How does a small protein grip a surface that mixes oily side chains, charged groups and loop backbone? That is the problem posed by this site on a BRCT domain-containing protein from Bacteroidaceae, approached here with a 94-residue minibinder. Nothing was tested at the bench: all structures and effects on binding are computed.

Target sequence: MRILGGKGIVITGNFSIEREEIKTFLMKIGGQIKSGITGKVDFVFAGEDCGWSKIQKINDLNQSKKANIRILNEADLNYLIKKYGI

Starting binder: SNYAKPSPALAELLAEEEKIEAQAEKFLNEGDYEGAEKYLIENAGGPAQAYEYLIEKMLEKMRKNGFDPKLFKEYQKAAKKLAKVQKEEAKLAQ

Each design makes substitutions in the template, the best binder so far, and is compared with it. The starting binder is the first template.

## Design 1

Problem: What does L13->M/L14->R/E17->A, all in binder helix 1, do?

Solution: Predicted affinity is far lower, and the model finds no reliable placement for the binder. In the template, L13 rests on target I3 and F43, L14 on I3, Y79, K83 and Y84, and E17 on M1 and I3. Adding charge and removing bulk around target I3 may disrupt this largely nonpolar patch.

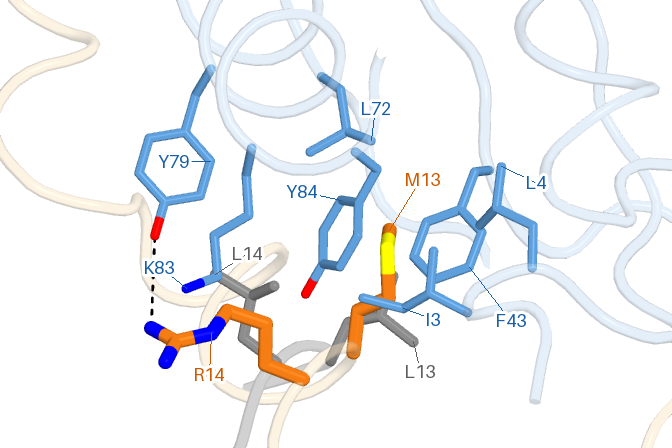
L13->M/L14->R near target I3, F43 and Y79, with old side chains gray, new ones orange and target residues blue. These views use one predicted model apiece and draw its polar contacts as dashes; the description keeps to bonds found in a majority of the models.

## Design 2

Problem: How does A9->S/L14->V/E17->D, in the same helix, fare?

Solution: It ranks far worse. Binder A9 originally touches target R70, and the other two substitutions shorten side chains that reach target I3. With no trustworthy complex to inspect, the responsible change is unknown.

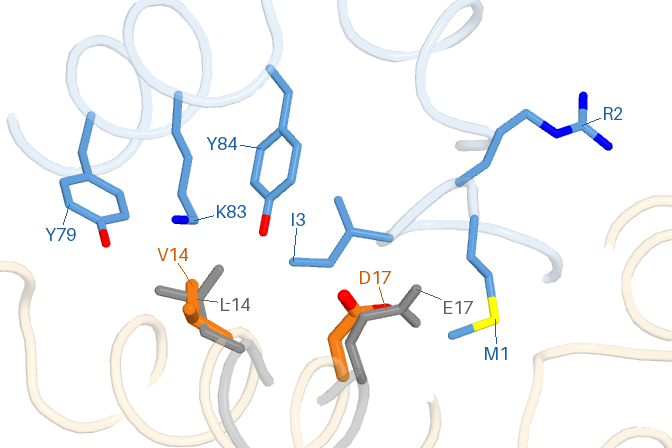
L14->V/E17->D beside target M1, I3 and Y79.

## Design 3

Problem: What follows from S1->D/L40->F/Y53->F, in the binder's opening loop and helices 2 and 3?

Solution: The set is predicted to impair binding severely, leaving the binding geometry uncertain. Binder S1 only grazes target N78, while L40 and Y53 both lie against target M1. A larger ring at 40 could crowd that methionine, though this is conjecture.

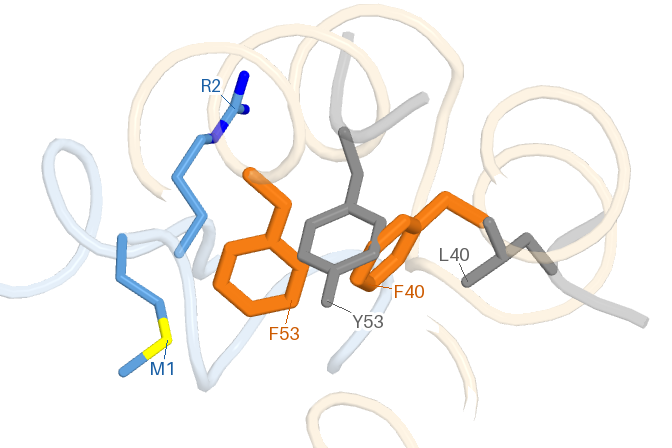
Y53->F/L40->F near target M1 and R2.

## Design 4

Problem: What is the effect of L13->I/E21->K/Y53->F?

Solution: It is computed to be very unfavorable, and no dependable arrangement emerges. Binder E21, in helix 1, normally hydrogen-bonds to the backbone of target M1. Lysine cannot accept such a bond, and isoleucine's branching may fit target I3 and F43 less well.

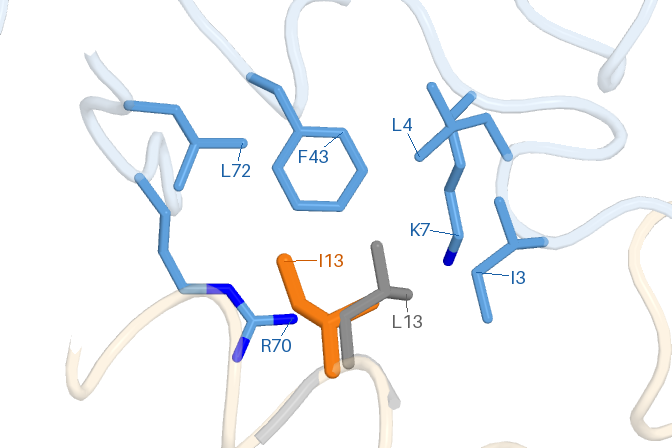
L13->I among target I3, L4 and F43.

## Design 5

Problem: How does E17->H/F67->P, in helix 1 and a later loop, compare?

Solution: Predicted affinity is higher, and this becomes the template. Binder H17 retains the packing on target M1 and I3 and adds a hydrogen bond to the M1 backbone. A flat ring with polar nitrogens plausibly suits both jobs. Position 67 has no lasting target contact with either residue, but may still contribute.

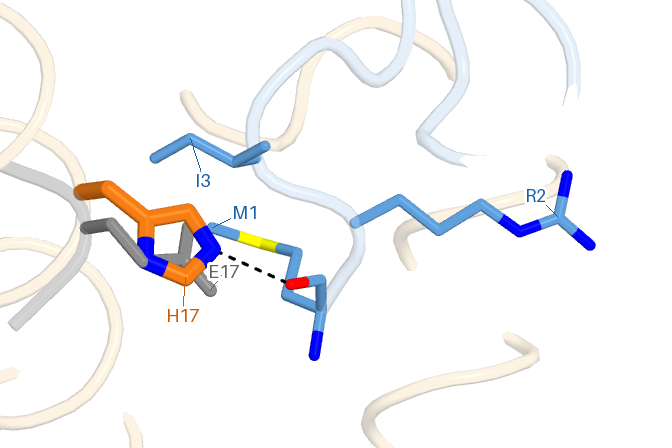
E17->H beside target M1, R2 and I3.

## Design 6

Problem: What happens with L10->M/L14->I in helix 1, together with A44->P in a loop?

Solution: The design ranks worse. Binder M10 trades target Y79 for L72, and I14 loses I3 and Y84. Next to the new proline, binder G45 loses its backbone hydrogen bond to target G6, perhaps because the loop stiffens. Gains, including a salt bridge from binder E18 to target K83, apparently fail to compensate.

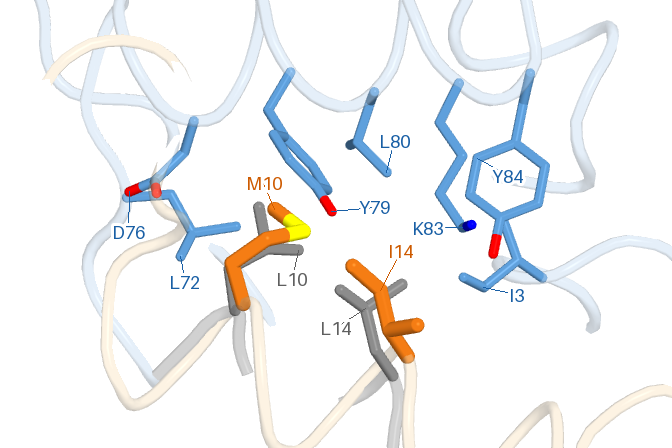
L10->M/L14->I near target I3, L72 and Y79.

## Design 7

Problem: What comes of Q49->N/Y53->F/F72->D, in helices 3 and 4?

Solution: The combination is predicted to be helpful and is carried forward. Like glutamine, binder N49 touches target M1 and R2 and hydrogen-bonds to the R2 backbone. Binder F53 still covers M1, and position 72 makes no steady contact. Binder A44 gains packing on M1 and E52 a salt bridge to R2, suggesting that the shorter amide may allow a closer fit.

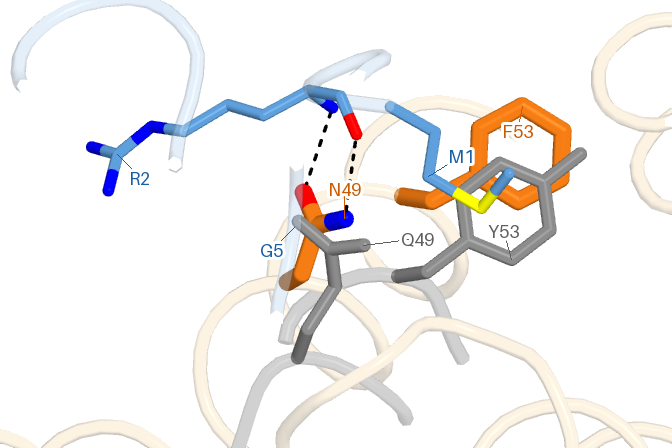
Q49->N/Y53->F around target M1, R2 and G5.

## Design 8

Problem: How does the binder respond to three aromatic substitutions, P6->F/L10->W/N49->Y?

Solution: Predicted affinity falls sharply, and the model cannot settle on a complex. In the template, loop residue P6 touches target Y79, L10 fits against D76, Y79 and L80, and N49 bonds to the R2 backbone. The rings may be too large for these spaces.

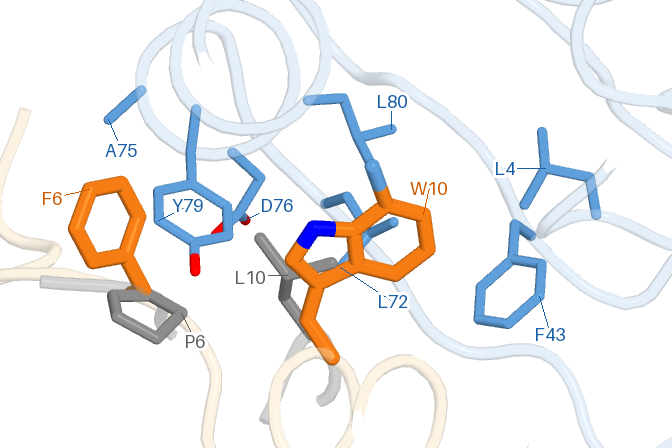
L10->W/P6->F near target D76, Y79 and L80.

## Design 9

Problem: What about three charged replacements, L10->R/L13->D/N49->E?

Solution: They are predicted to be very harmful, with no credible docking. The binder's two leucines had covered target I3, F43, Y79 and L80. Charges there would probably give up water without finding good partners.

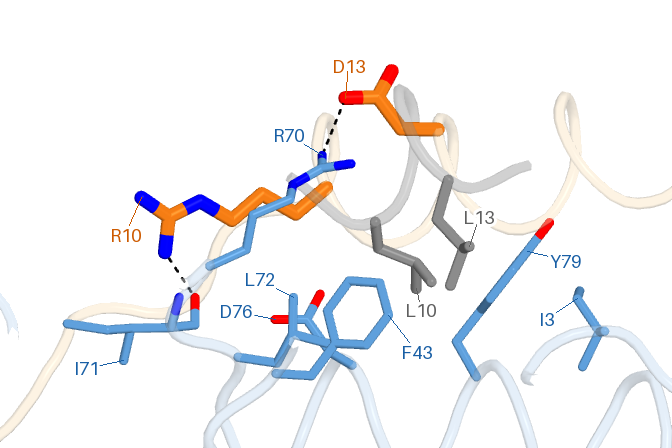
L10->R/L13->D near target I3, F43 and Y79.

## Design 10

Problem: What does restoring two starting residues, N49->Q/D72->F, do?

Solution: This ranks worse. Binder Q49 makes the same contacts with target M1 and R2 as asparagine, and position 72 still has no steady partner, although binder A44 loses M1. Since F53 remains, at least one of the other two substitutions in design 7 seems to matter.

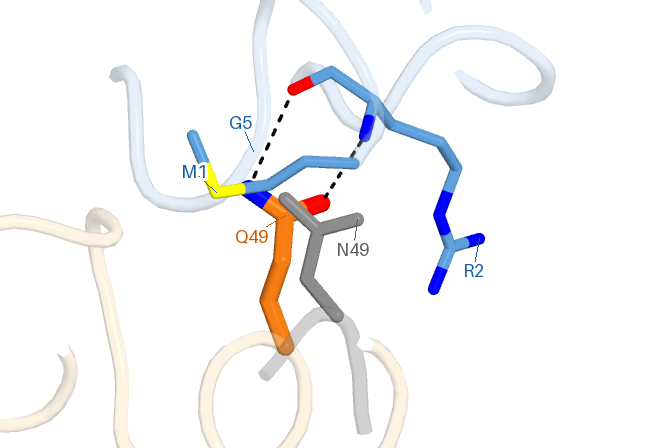
N49->Q beside target M1, R2 and G5.

## Design 11

Problem: How does L13->W/H17->Y/N49->T fare?

Solution: It is computed to be strongly unfavorable. Binder W13 keeps target F43 and reaches K7, but exchanges packing on I3 for a bond to its backbone. Binder T49 shifts to target G5 and G6. Hydrogen bonds from binder positions 17, 21 and 49 to the backbone of target M1 and R2 all vanish, a likely cost.

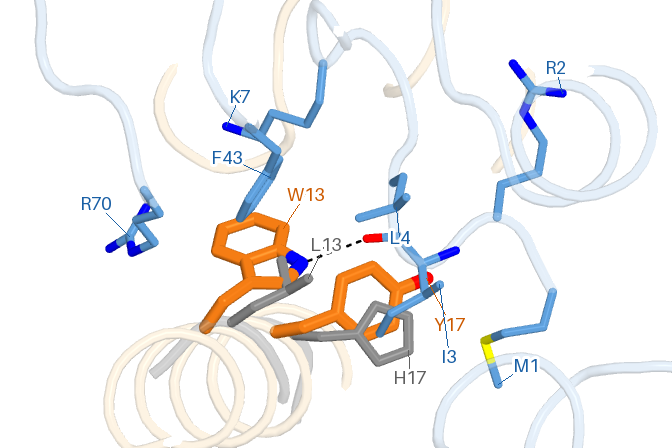
L13->W/H17->Y near target M1, I3 and F43.

## Design 12

Problem: What results from N2->H/L14->Y, in the opening loop and helix 1?

Solution: Predicted affinity is lower. Binder Y14 adds target L80 and Y84 to the leucine's I3, Y79 and K83, while position 2 has no stable contact either way. However, binder S7 loses its backbone hydrogen bond to target D76, so the ring may nudge the binder out of position.

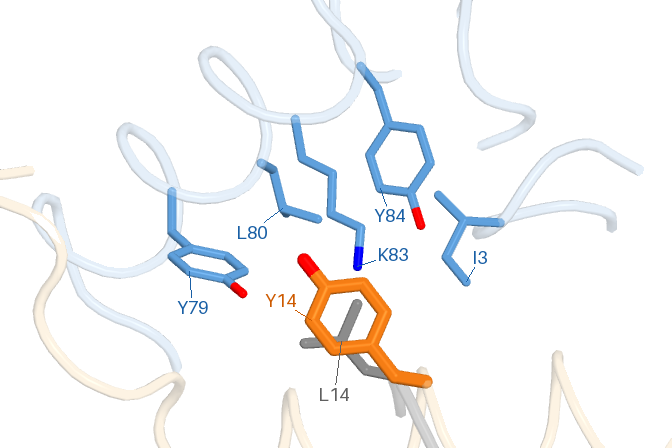
L14->Y among target I3, Y79, L80, K83 and Y84.

## Design 13

Problem: What is the effect of S7->K/L14->Q/E21->D?

Solution: Binding is predicted to be greatly impaired. Binder Q14 replaces packing with hydrogen bonds to target Y79 and Y84. Binder K7 forfeits serine's bonds to target D76, despite its complementary charge, and D21 seems too short to reach target M1. Both ends of helix 1 thus lose polar anchors.

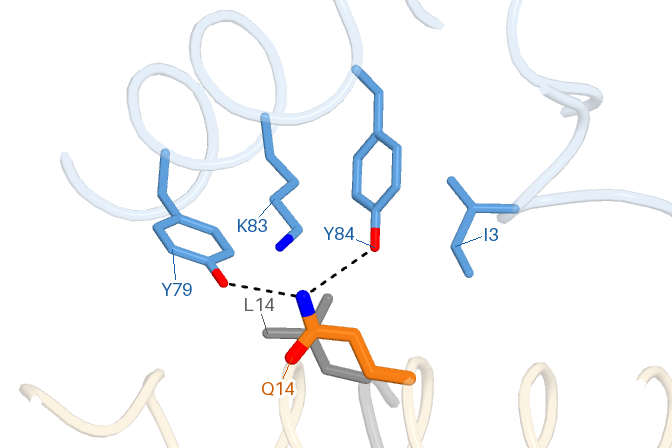
L14->Q beside target I3, Y79 and Y84.

## Design 14

Problem: How does L14->V/F27->L/N29->D, all in helix 1, compare?

Solution: It ranks better and becomes the template. Binder V14 only brushes target I3, Y79, K83 and Y84, and positions 27 and 29 have no steady target contact before or after. Binder E18 gains a salt bridge to target K83, but that also appeared in design 6, so the contacts do not fully explain the gain. Valine alone evidently need not cause the drop seen in design 2.

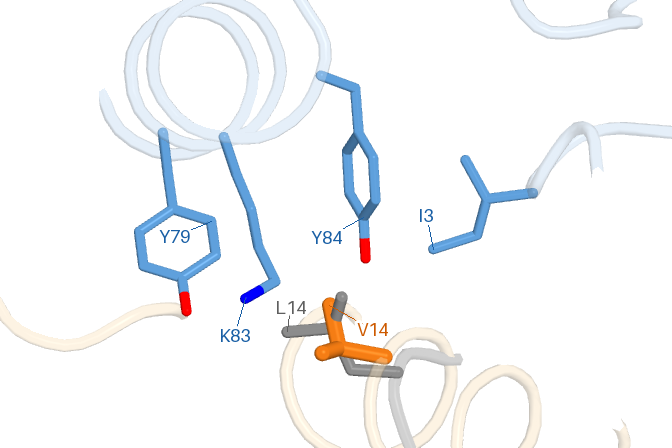
L14->V near target I3, Y79, K83 and Y84.

## Design 15

Problem: What follows from L10->F/E21->L/A44->G?

Solution: Predicted affinity is much lower. Binder F10 retains target D76, Y79 and L80. Binder L21 touches target M1, but its side chain cannot hydrogen-bond, H17 also loses its bond there, and G44 scarcely reaches M1. A weakened hold on that residue is a plausible cause.

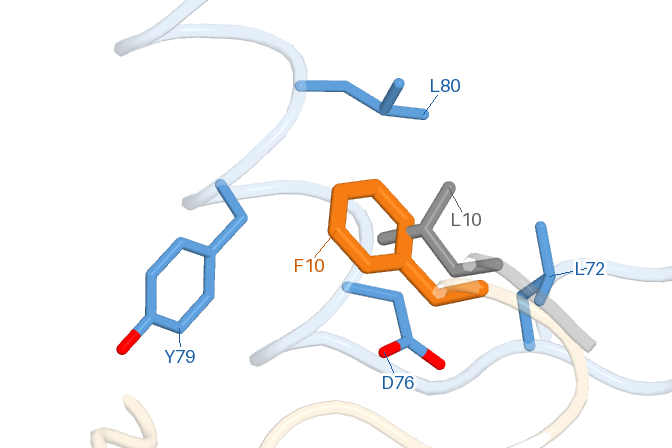
L10->F against target D76, Y79 and L80.

## Design 16

Problem: What does A9->M/G45->A/N49->T do?

Solution: It is predicted to be very harmful. Binder M9 adds target L72 to its R70 contact, but binder E12 loses its salt bridge to R70. Binder A45 touches target G5 without the backbone bond to G6, which may depend on glycine's flexibility. Binder T49 touches target M1 but, as in design 11, misses the R2 backbone.

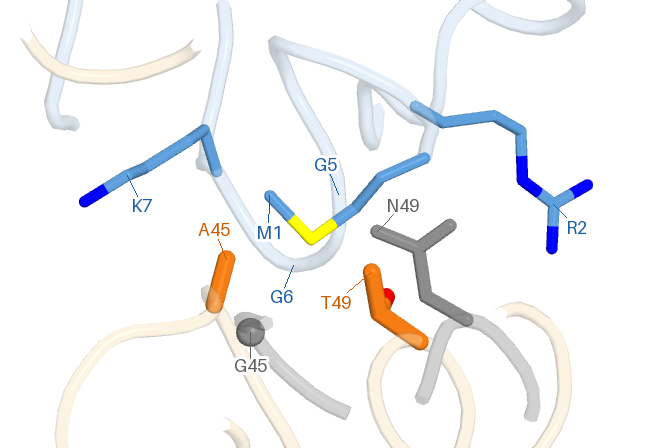
N49->T/G45->A near target R2, G5 and G6.

## What this target wants

Design 14 is the best overall, carrying the substitutions from designs 5, 7 and 14. It ranks far better than the start, and its interface is predicted with confidence.

Final binder: SNYAKPSPALAELVAEHEKIEAQAEKLLDEGDYEGAEKYLIENAGGPANAYEFLIEKMLEKMRKNGPDPKLDKEYQKAAKKLAKVQKEEAKLAQ

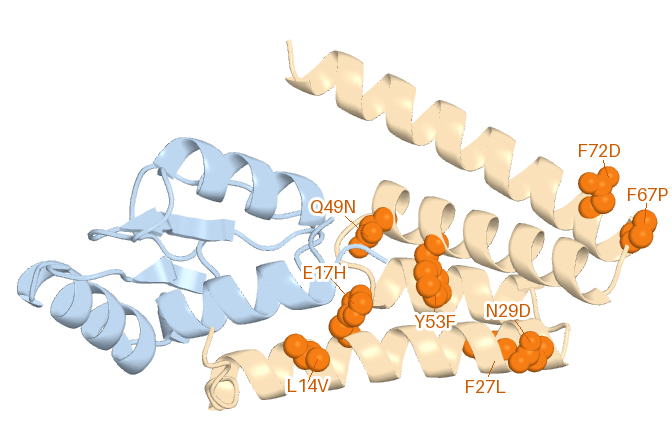
The final complex, with the target pale blue, the binder pale orange and side chains that differ from the start as orange spheres.

The predictions favor a close fit around the target's N-terminal loop. Binder H17 and E21 both touch target M1 and hydrogen-bond to its backbone, while nonpolar I20, A44 and F53 pack around it. A short amide at binder 49 bonds to the target R2 backbone, E52 pairs with R2's charge, and G45 bonds to target G6.

They also favor leucine at binder 10 and 13, covering target Y79, L80, I3 and F43, with a modest nonpolar residue such as valine at 14. Around this patch, binder S7 bonds to target D76, and E12 and E18 pair with target R70 and K83.

The predictions disfavor charges or large rings at binder 10, 13 and 14, and replacements of S7, E21, G45 or N49 that sacrifice hydrogen bonds. Because substitutions always came in groups, these preferences are inferences, and positions away from the interface may share the credit.